# Side-chain swaps in a minibinder against an archaeal DUF473 protein

The target was a DUF473 domain-containing protein from Archaea, possibly just one domain of it.

Target sequence: MRYVVLSGISQQVLKSLETNKVKTIEIRSPHNFLSALETNVGDVIFLTSTSLEDVRPGTTGIIAKINEKQISMHRMVQRTEDFYEEAEVQMARLQLQMKGHARVRRAECCAIGEATVVDADEMKFFEGR

Its site combined an exposed strand edge with a neighbouring helix and loop. The design facing it was a 76-residue minibinder.

Starting sequence: SVRPSPEQERALEEVSARVRREYPSLEILVVFKLDEDYLVVYVRIDGKEWLLFVSKEGQSKLFPAIGVHVEDEYFN

Co-folded model of the target and the binder:
């Protein structure tokens, strides 16, 4: 099954999603923000604590459905007689519903400007001992 | 830096020209720099708002701005 990837997600967030089944997360990193742009409400996505460059066959993670998506982009300009500064903040806010666990079979090479996608197998039972 | 690099500015100019050929009503509203490789541009085409993704190599993609909140604030 193919999933868009959110990588580098903290273990605390993943555990909370697994425990509480529904969790809202805020995404600020550029690569995860781009991945969030590619998604739609109703999509199932793959979340992992593994950093993006280390995602490979055997990487495990959580699959979750997007219940809600909000994109916020904010530019502030400060100008005084002695100082000029611009700041930009972008954020994707996703409400996620836990669907299970999965293991990466193949990481797909994305076209420029597209989110990272994996082909992963859903895990029905915990296999680690 | 939050300012686009010269390479990114050239890419945006090229992409804007290409998109405007297909959508003559293209209006650039706000330019955001994601990082050194990518811009996201808030645009309007025929009264509808979009996010225009731009790579420094000149690749682009339009995303509908459904559920997107954009603020552009100026302080004195």
């Amino acid at each position: 099954m193919r999933y868009v990837v959110l990588s580098g997600i903290s273990q605390q967030v993943l555990k909370s999603l697994e425990t509480n089944k529904v969790k809202t997360i805020e995404i600020r990193s550029p690569h995860n923000f781009l991945s969030a742009l590619e998604t739609n409400v109703g999509d199932v996505i793959f979340l992992t604590s593994t950093s993006l460059e280390d995602v490979r066959p055997g990487t495990t993670g959580i699959i979750a459905k997007i219940n809600e998506k909000q994109i916020s982009m904010h530019r502030m300009v400060q100008r005084t007689e002695d100082f000029y500064e611009e700041a930009e903040v972008q954020m994707a806010r996703l409400q996620l519903q836990m669907k299970g666990h999965a293991r990466v079979r193949r990481a797909e090479c994305c076209a420029i400007g597209e989110a990272t996608v994996v082909d992963a197998d859903e895990m029905k039972f915990f296999e680690g001992r | 830096s939050v300012r686009p690099s010269p390479e990114q500015e050239r890419a945006l100019e090229e992409v804007s020209a290409r998109v405007r050929r297909e959508y003559p009503s293209l209006e650039i509203l706000v330019v955001f720099k994601l990082d050194e490789d990518y811009l996201v541009v808030y645009v309007r085409i025929d009264g509808k708002e979009w996010l225009l993704f731009v790579s420094k190599e000149g690749q682009s993609k339009l995303f509908p701005a459904i559920g997107v909140h954009v603020e552009d604030e100026y302080f004195n």

The binder's fifth strand paired, backbone to backbone, with target I71 through R79. Side chains from its other strands covered target M73 and reached F33, L34, L37 and E38 on the target helix.

All structures and outcomes here were predicted by computation, and none was measured in an experiment. Each variant carried one swap in the binder and was compared with the reference, meaning the best design up to that point.

## L51F

The predicted change in binding for L51F was a large decrease. Binder L51, on the third strand, had rested against target M73. With phenylalanine the complex could not be placed reliably, leaving no new contacts to interpret. The ring may have been too bulky for the space, and leucine stayed.

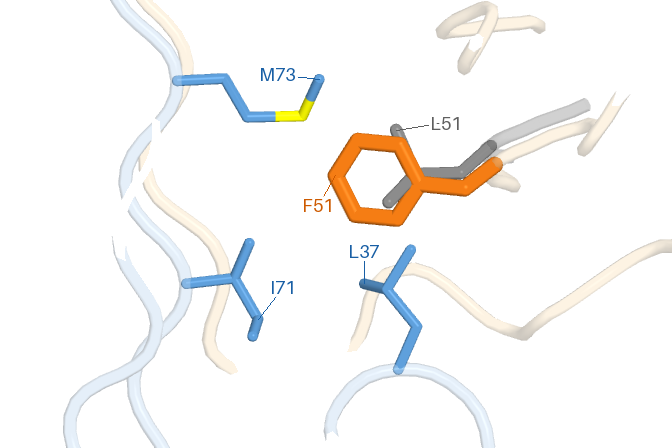
Binder swap L51F, with the old side chain gray, the new one orange, and target L37, I71 and M73 blue. In every panel, a dashed line is a polar contact in that particular model; a bond that most other predictions lack is treated as absent in the text.

## F63Y

F63Y yielded a binder predicted to grip the target more firmly than the reference. On the fourth strand, either ring lay against target L37 and E38, but tyrosine also hydrogen-bonded to E38. Its hydroxyl probably helped by giving the carboxylate a partner while the ring kept its packing. This variant became the reference.

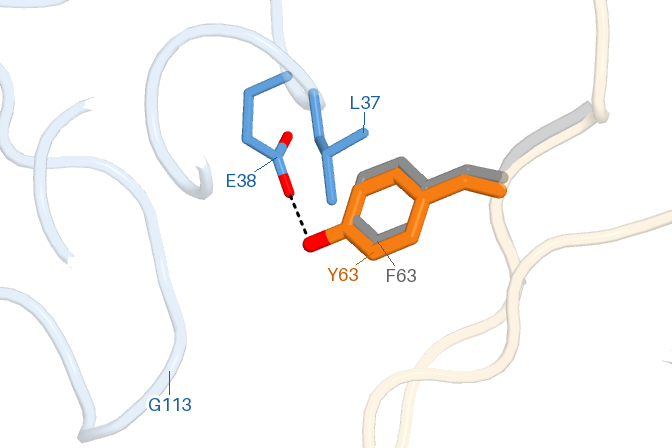
Binder swap F63Y with target L37, E38 and G113.

## L34Y

L34Y against the reference came out weaker in the prediction. Binder L34, on the first strand, had touched target F33, L34 and Q90. Tyrosine gave up target L34, added packing and a hydrogen bond at target P30, and made a backbone hydrogen bond to target E88.

Nearby packing shifted too, with binder Y63 trading target L37 for target L34. That rearrangement may have cost more than the new bonds repaid, and the swap was dropped.

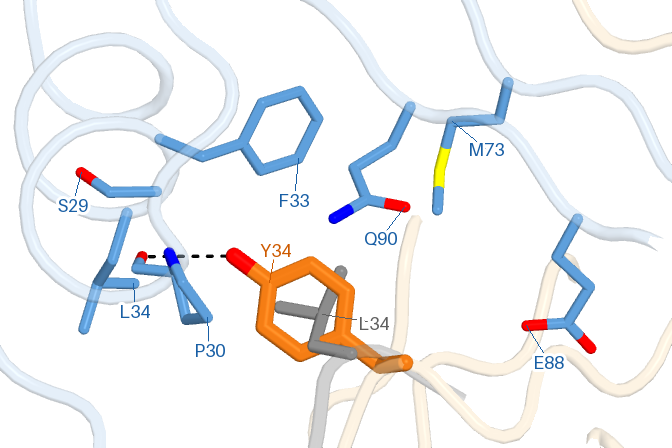
Binder swap L34Y with target P30, F33, L34, E88 and Q90.

## E57Q

In the model, E57Q looked like a wash. Binder E57 sat in a loop and only grazed target I112, while glutamine found no lasting partner. A charge this peripheral probably mattered little, and the reference kept glutamate.

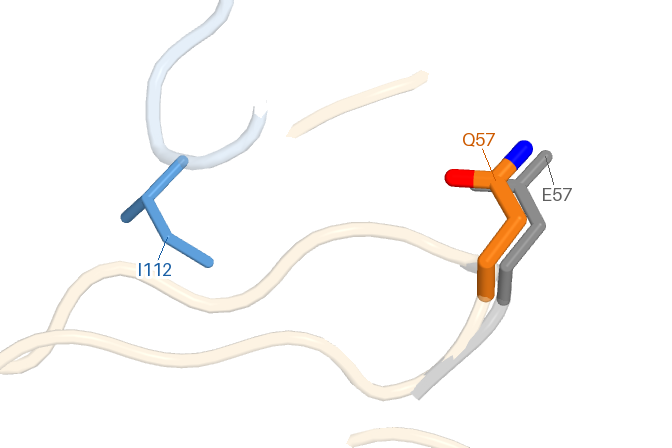
Binder swap E57Q with target I112.

## G67N

Given G67N, the model expected greatly improved binding. Binder G67, in the loop entering the fifth strand, had offered only a backbone hydrogen bond to target I71. Asparagine kept it, added a hydrogen bond to the backbone of target K69 and leaned on target Q70. Its short amide plausibly fastened the end of the strand pairing. G67N joined F63Y in the reference.

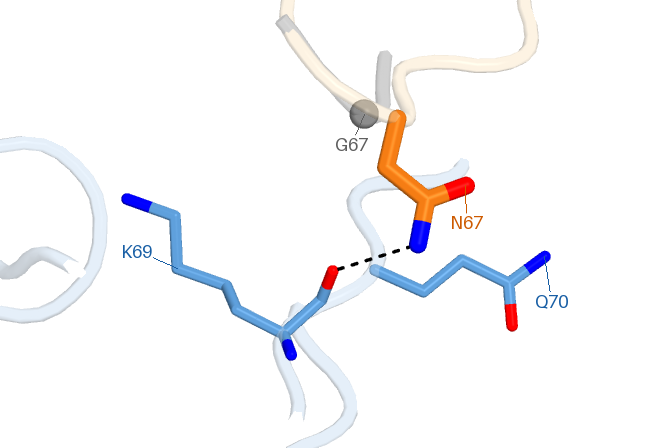
Binder swap G67N with target K69 and Q70.

## N67Y

The N67Y variant's predicted affinity appeared far lower than the reference's. Tyrosine held the backbone bond to target I71 but lay against target V41, abandoning K69 and Q70. Together with the glycine result, this suggested that the position rewarded a well-placed polar group more than bulk. Asparagine stayed.

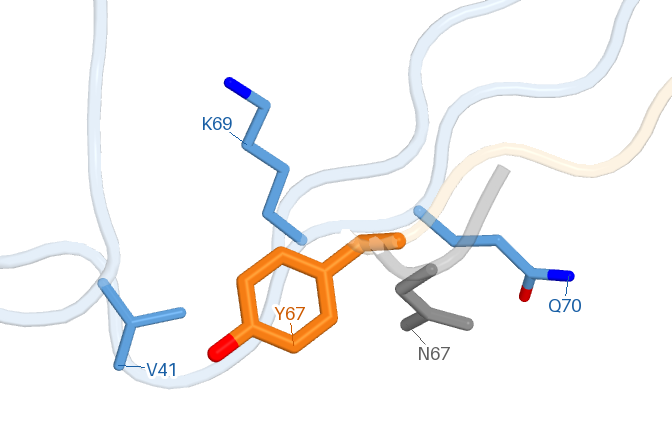
Binder swap N67Y with target V41, K69 and Q70.

## F32M

For F32M, the computed change in binding was a steep decrease. Binder F32, on the first strand, had nestled among target M73, H74, R75 and E88. Methionine touched the same residues, so the contacts did not explain the loss. A flat, rigid ring may have filled the space better than a flexible chain, and F32 was retained.

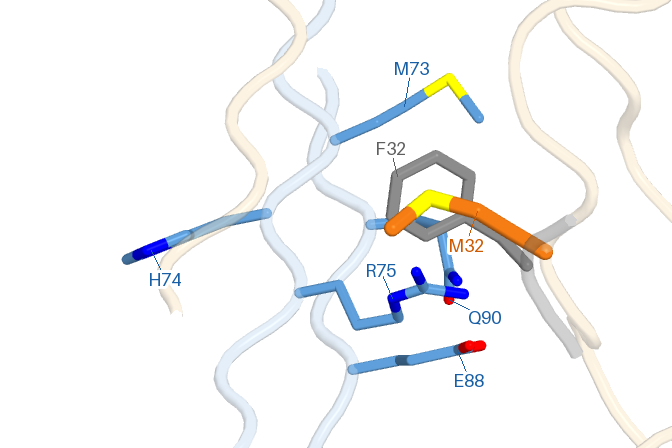
Binder swap F32M with target M73, H74, R75 and E88.

## E73F

E73F produced a binder expected to hold the target less firmly than the reference. On the fifth strand, binder E73 had both packed against target H74 and hydrogen-bonded to it. Phenylalanine preserved the backbone bonds to target R75 and V77 but left H74 for target M76. The hydrophobic contact apparently did not make up for the polar one, so glutamate remained.

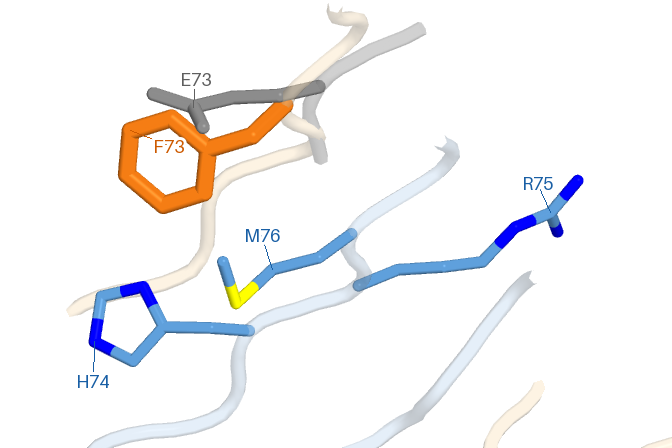
Binder swap E73F with target H74, R75 and M76.

## Y63F

Set against the reference, Y63F was predicted to be weaker. This reversal kept the ring on target L37 and E38 and removed the hydrogen bond to E38, with no other contact changing. It supported the hydroxyl as the source of the earlier gain, and tyrosine stayed.

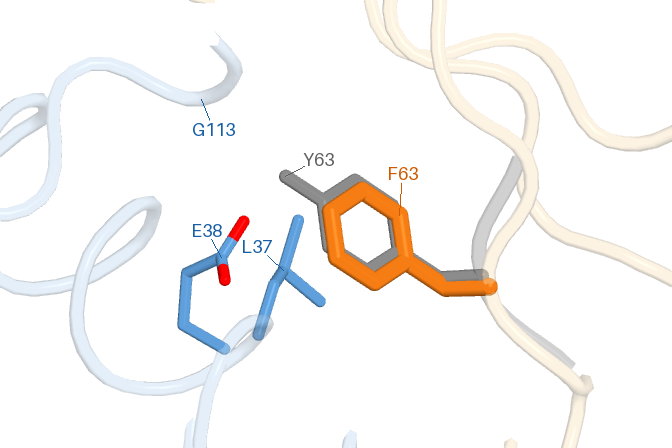
Binder swap Y63F with target L37, E38 and G113.

## E71P

Frankly, E71P looked like a long step backward in predicted binding. Binder E71, in the middle of the fifth strand, had made backbone hydrogen bonds to target M73 and R75. Proline still touched target H74 but lost those bonds, and the salt bridge from binder D72 to target R75 also disappeared.

Proline lacks a backbone NH and restricts the chain's shape, which likely disrupted the pairing. The swap was discarded.

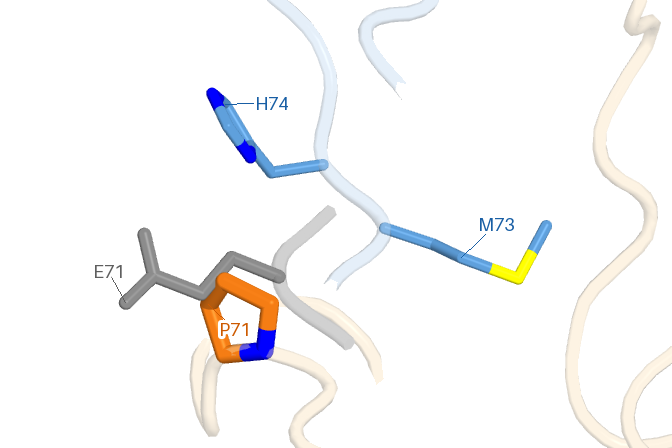
Binder swap E71P with target M73 and H74.

## F32K

With F32K, the model expected sharply diminished binding. No trustworthy arrangement of the complex emerged. Lysine would have put a positive charge where the ring had met target M73 and the already positive R75. Since uncharged methionine also fared badly, losing the ring may have been damaging enough by itself. The reference was unchanged.

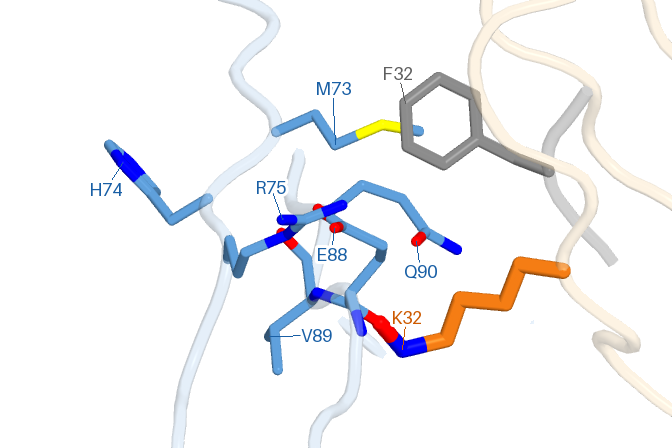
Binder swap F32K with target M73, H74, R75 and E88.

## E71D

The E71D variant's computed affinity seemed lower than that of the reference. Aspartate kept the backbone bonds to target M73 and R75 and the packing on H74, so the contacts offered no explanation. Perhaps the shorter side chain, which generally favors strands less than glutamate, made the paired shape harder to hold. E71 stayed.

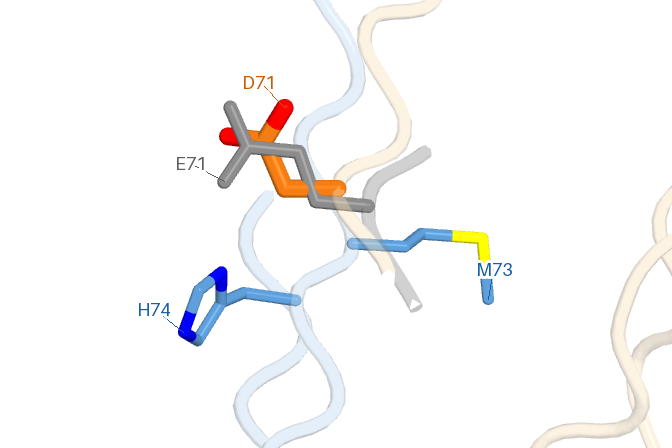
Binder swap E71D with target M73 and H74.

## E73L

The modelled effect of E73L on binding was a decrease. Leucine maintained the backbone pairing with target R75 and V77 but lost both the packing and the hydrogen bond at target H74. Both hydrophobic replacements had now given up H74 and fared worse, hinting that this contact was useful. Glutamate was kept.

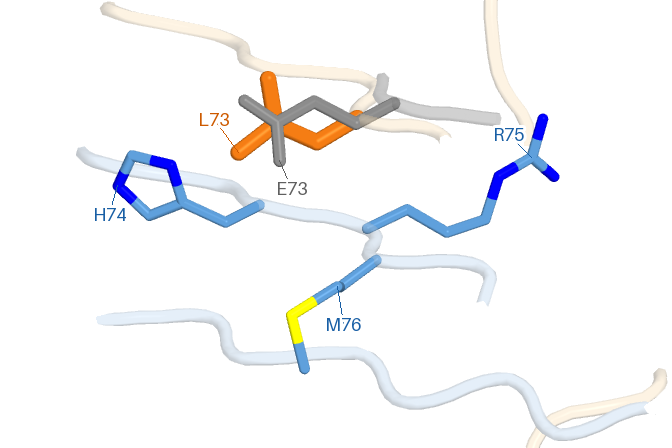
Binder swap E73L with target H74, R75 and M76.

## F53V

F53V gave a binder predicted to grip more firmly than the reference. Binder F53, on the third strand, had reached target L34, I112 and G113, whereas valine touched only target L34. Elsewhere, binder F32 gained contact with target Q90, and binder L34 with target P30.

The smaller, strand-favoring valine may have let the sheet settle better against the target. It was carried forward into the reference.

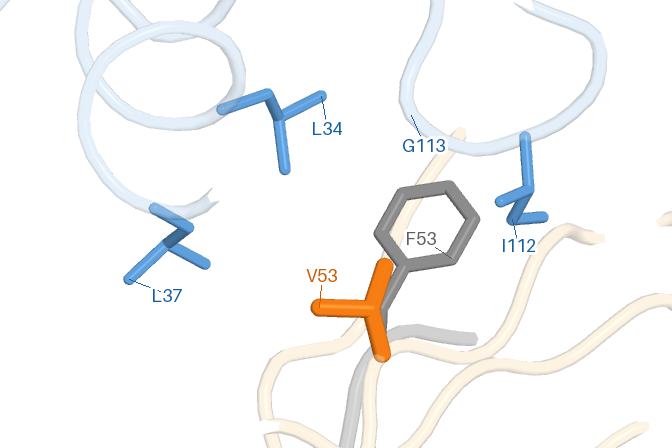
Binder swap F53V with target L34, L37, I112 and G113.

## D72Q

D72Q and the reference were about equivalent in predicted binding. Binder D72, on the fifth strand, had begun in a salt bridge with target R75 but by now only brushed it. Glutamine formed a hydrogen bond to R75, perhaps merely replacing a loose charge attraction with something of similar worth. The swap was not adopted.

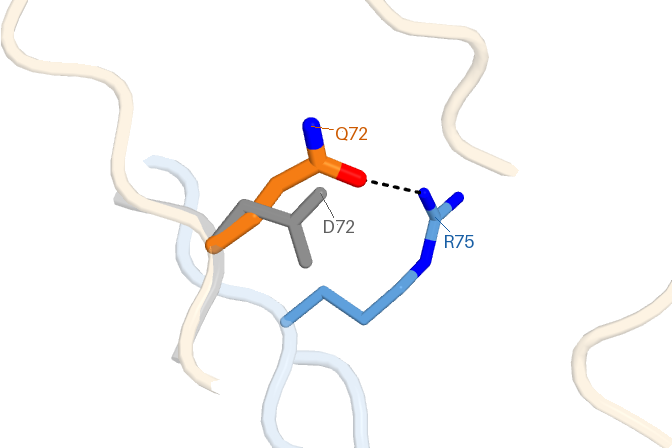
Binder swap D72Q with target R75.

## Y38H

As modelled, Y38H looked like an even trade. Binder Y38, on the second strand, had touched target L34, G113 and E114, and histidine kept only target L34. As with F53V, contact with this target loop seemed dispensable. The reference kept tyrosine.

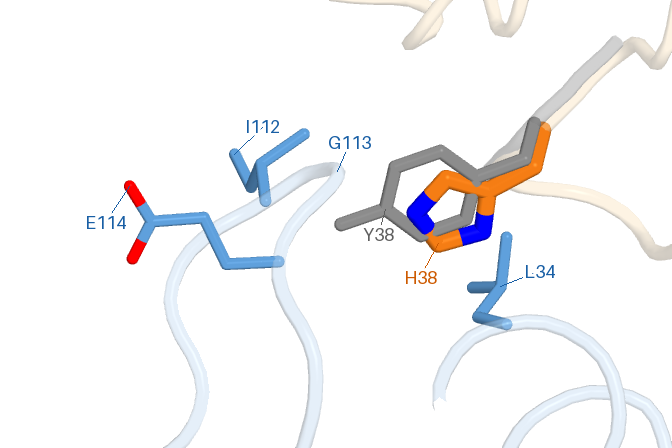
Binder swap Y38H with target L34, I112, G113 and E114.

## The best design

The best design combined F53V, F63Y and G67N. It was predicted to bind far better than the start, with a confidently modelled interface.

Final sequence: SVRPSPEQERALEEVSARVRREYPSLEILVVFKLDEDYLVVYVRIDGKEWLLVVSKEGQSKLYPAINVHVEDEYFN

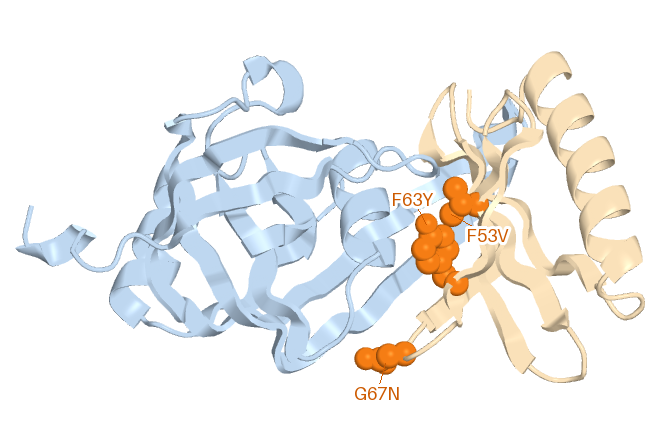
The whole final complex, with the target pale blue, the binder pale orange, and the side chains changed by F53V, F63Y and G67N as orange spheres.

## What this target wants from a binder

The predictions favored an unbroken strand pairing along target I71 to R79, carried by the backbones of binder positions 67, 69, 71, 73 and 75. Asparagine suited binder position 67 far better than glycine or tyrosine, probably because it bonded to the backbone of target K69. Glutamate was preferred at binder positions 71 and 73, although the latter's hydrogen bond to target H74 did not appear in the final model.

Beside that strand, the predictions favored side chains of the right size and shape: the ring of binder F32 and the leucine at 51 against target M73, and leucine at 34 and a compact valine at 53 against the target helix. Binder position 63 did best with tyrosine, which gave target E38 both packing and a hydrogen bond.

They argued against proline or aspartate at binder position 71, hydrophobic residues at 73, flexible chains at 32, and the bulky aromatics tried at 34, 51, 53 and 67. The swaps at binder positions 38, 57 and 72 made little difference. Extra contacts alone were a poor guide, since L34Y gained some and lost predicted affinity, while F53V shed some of its own and improved it.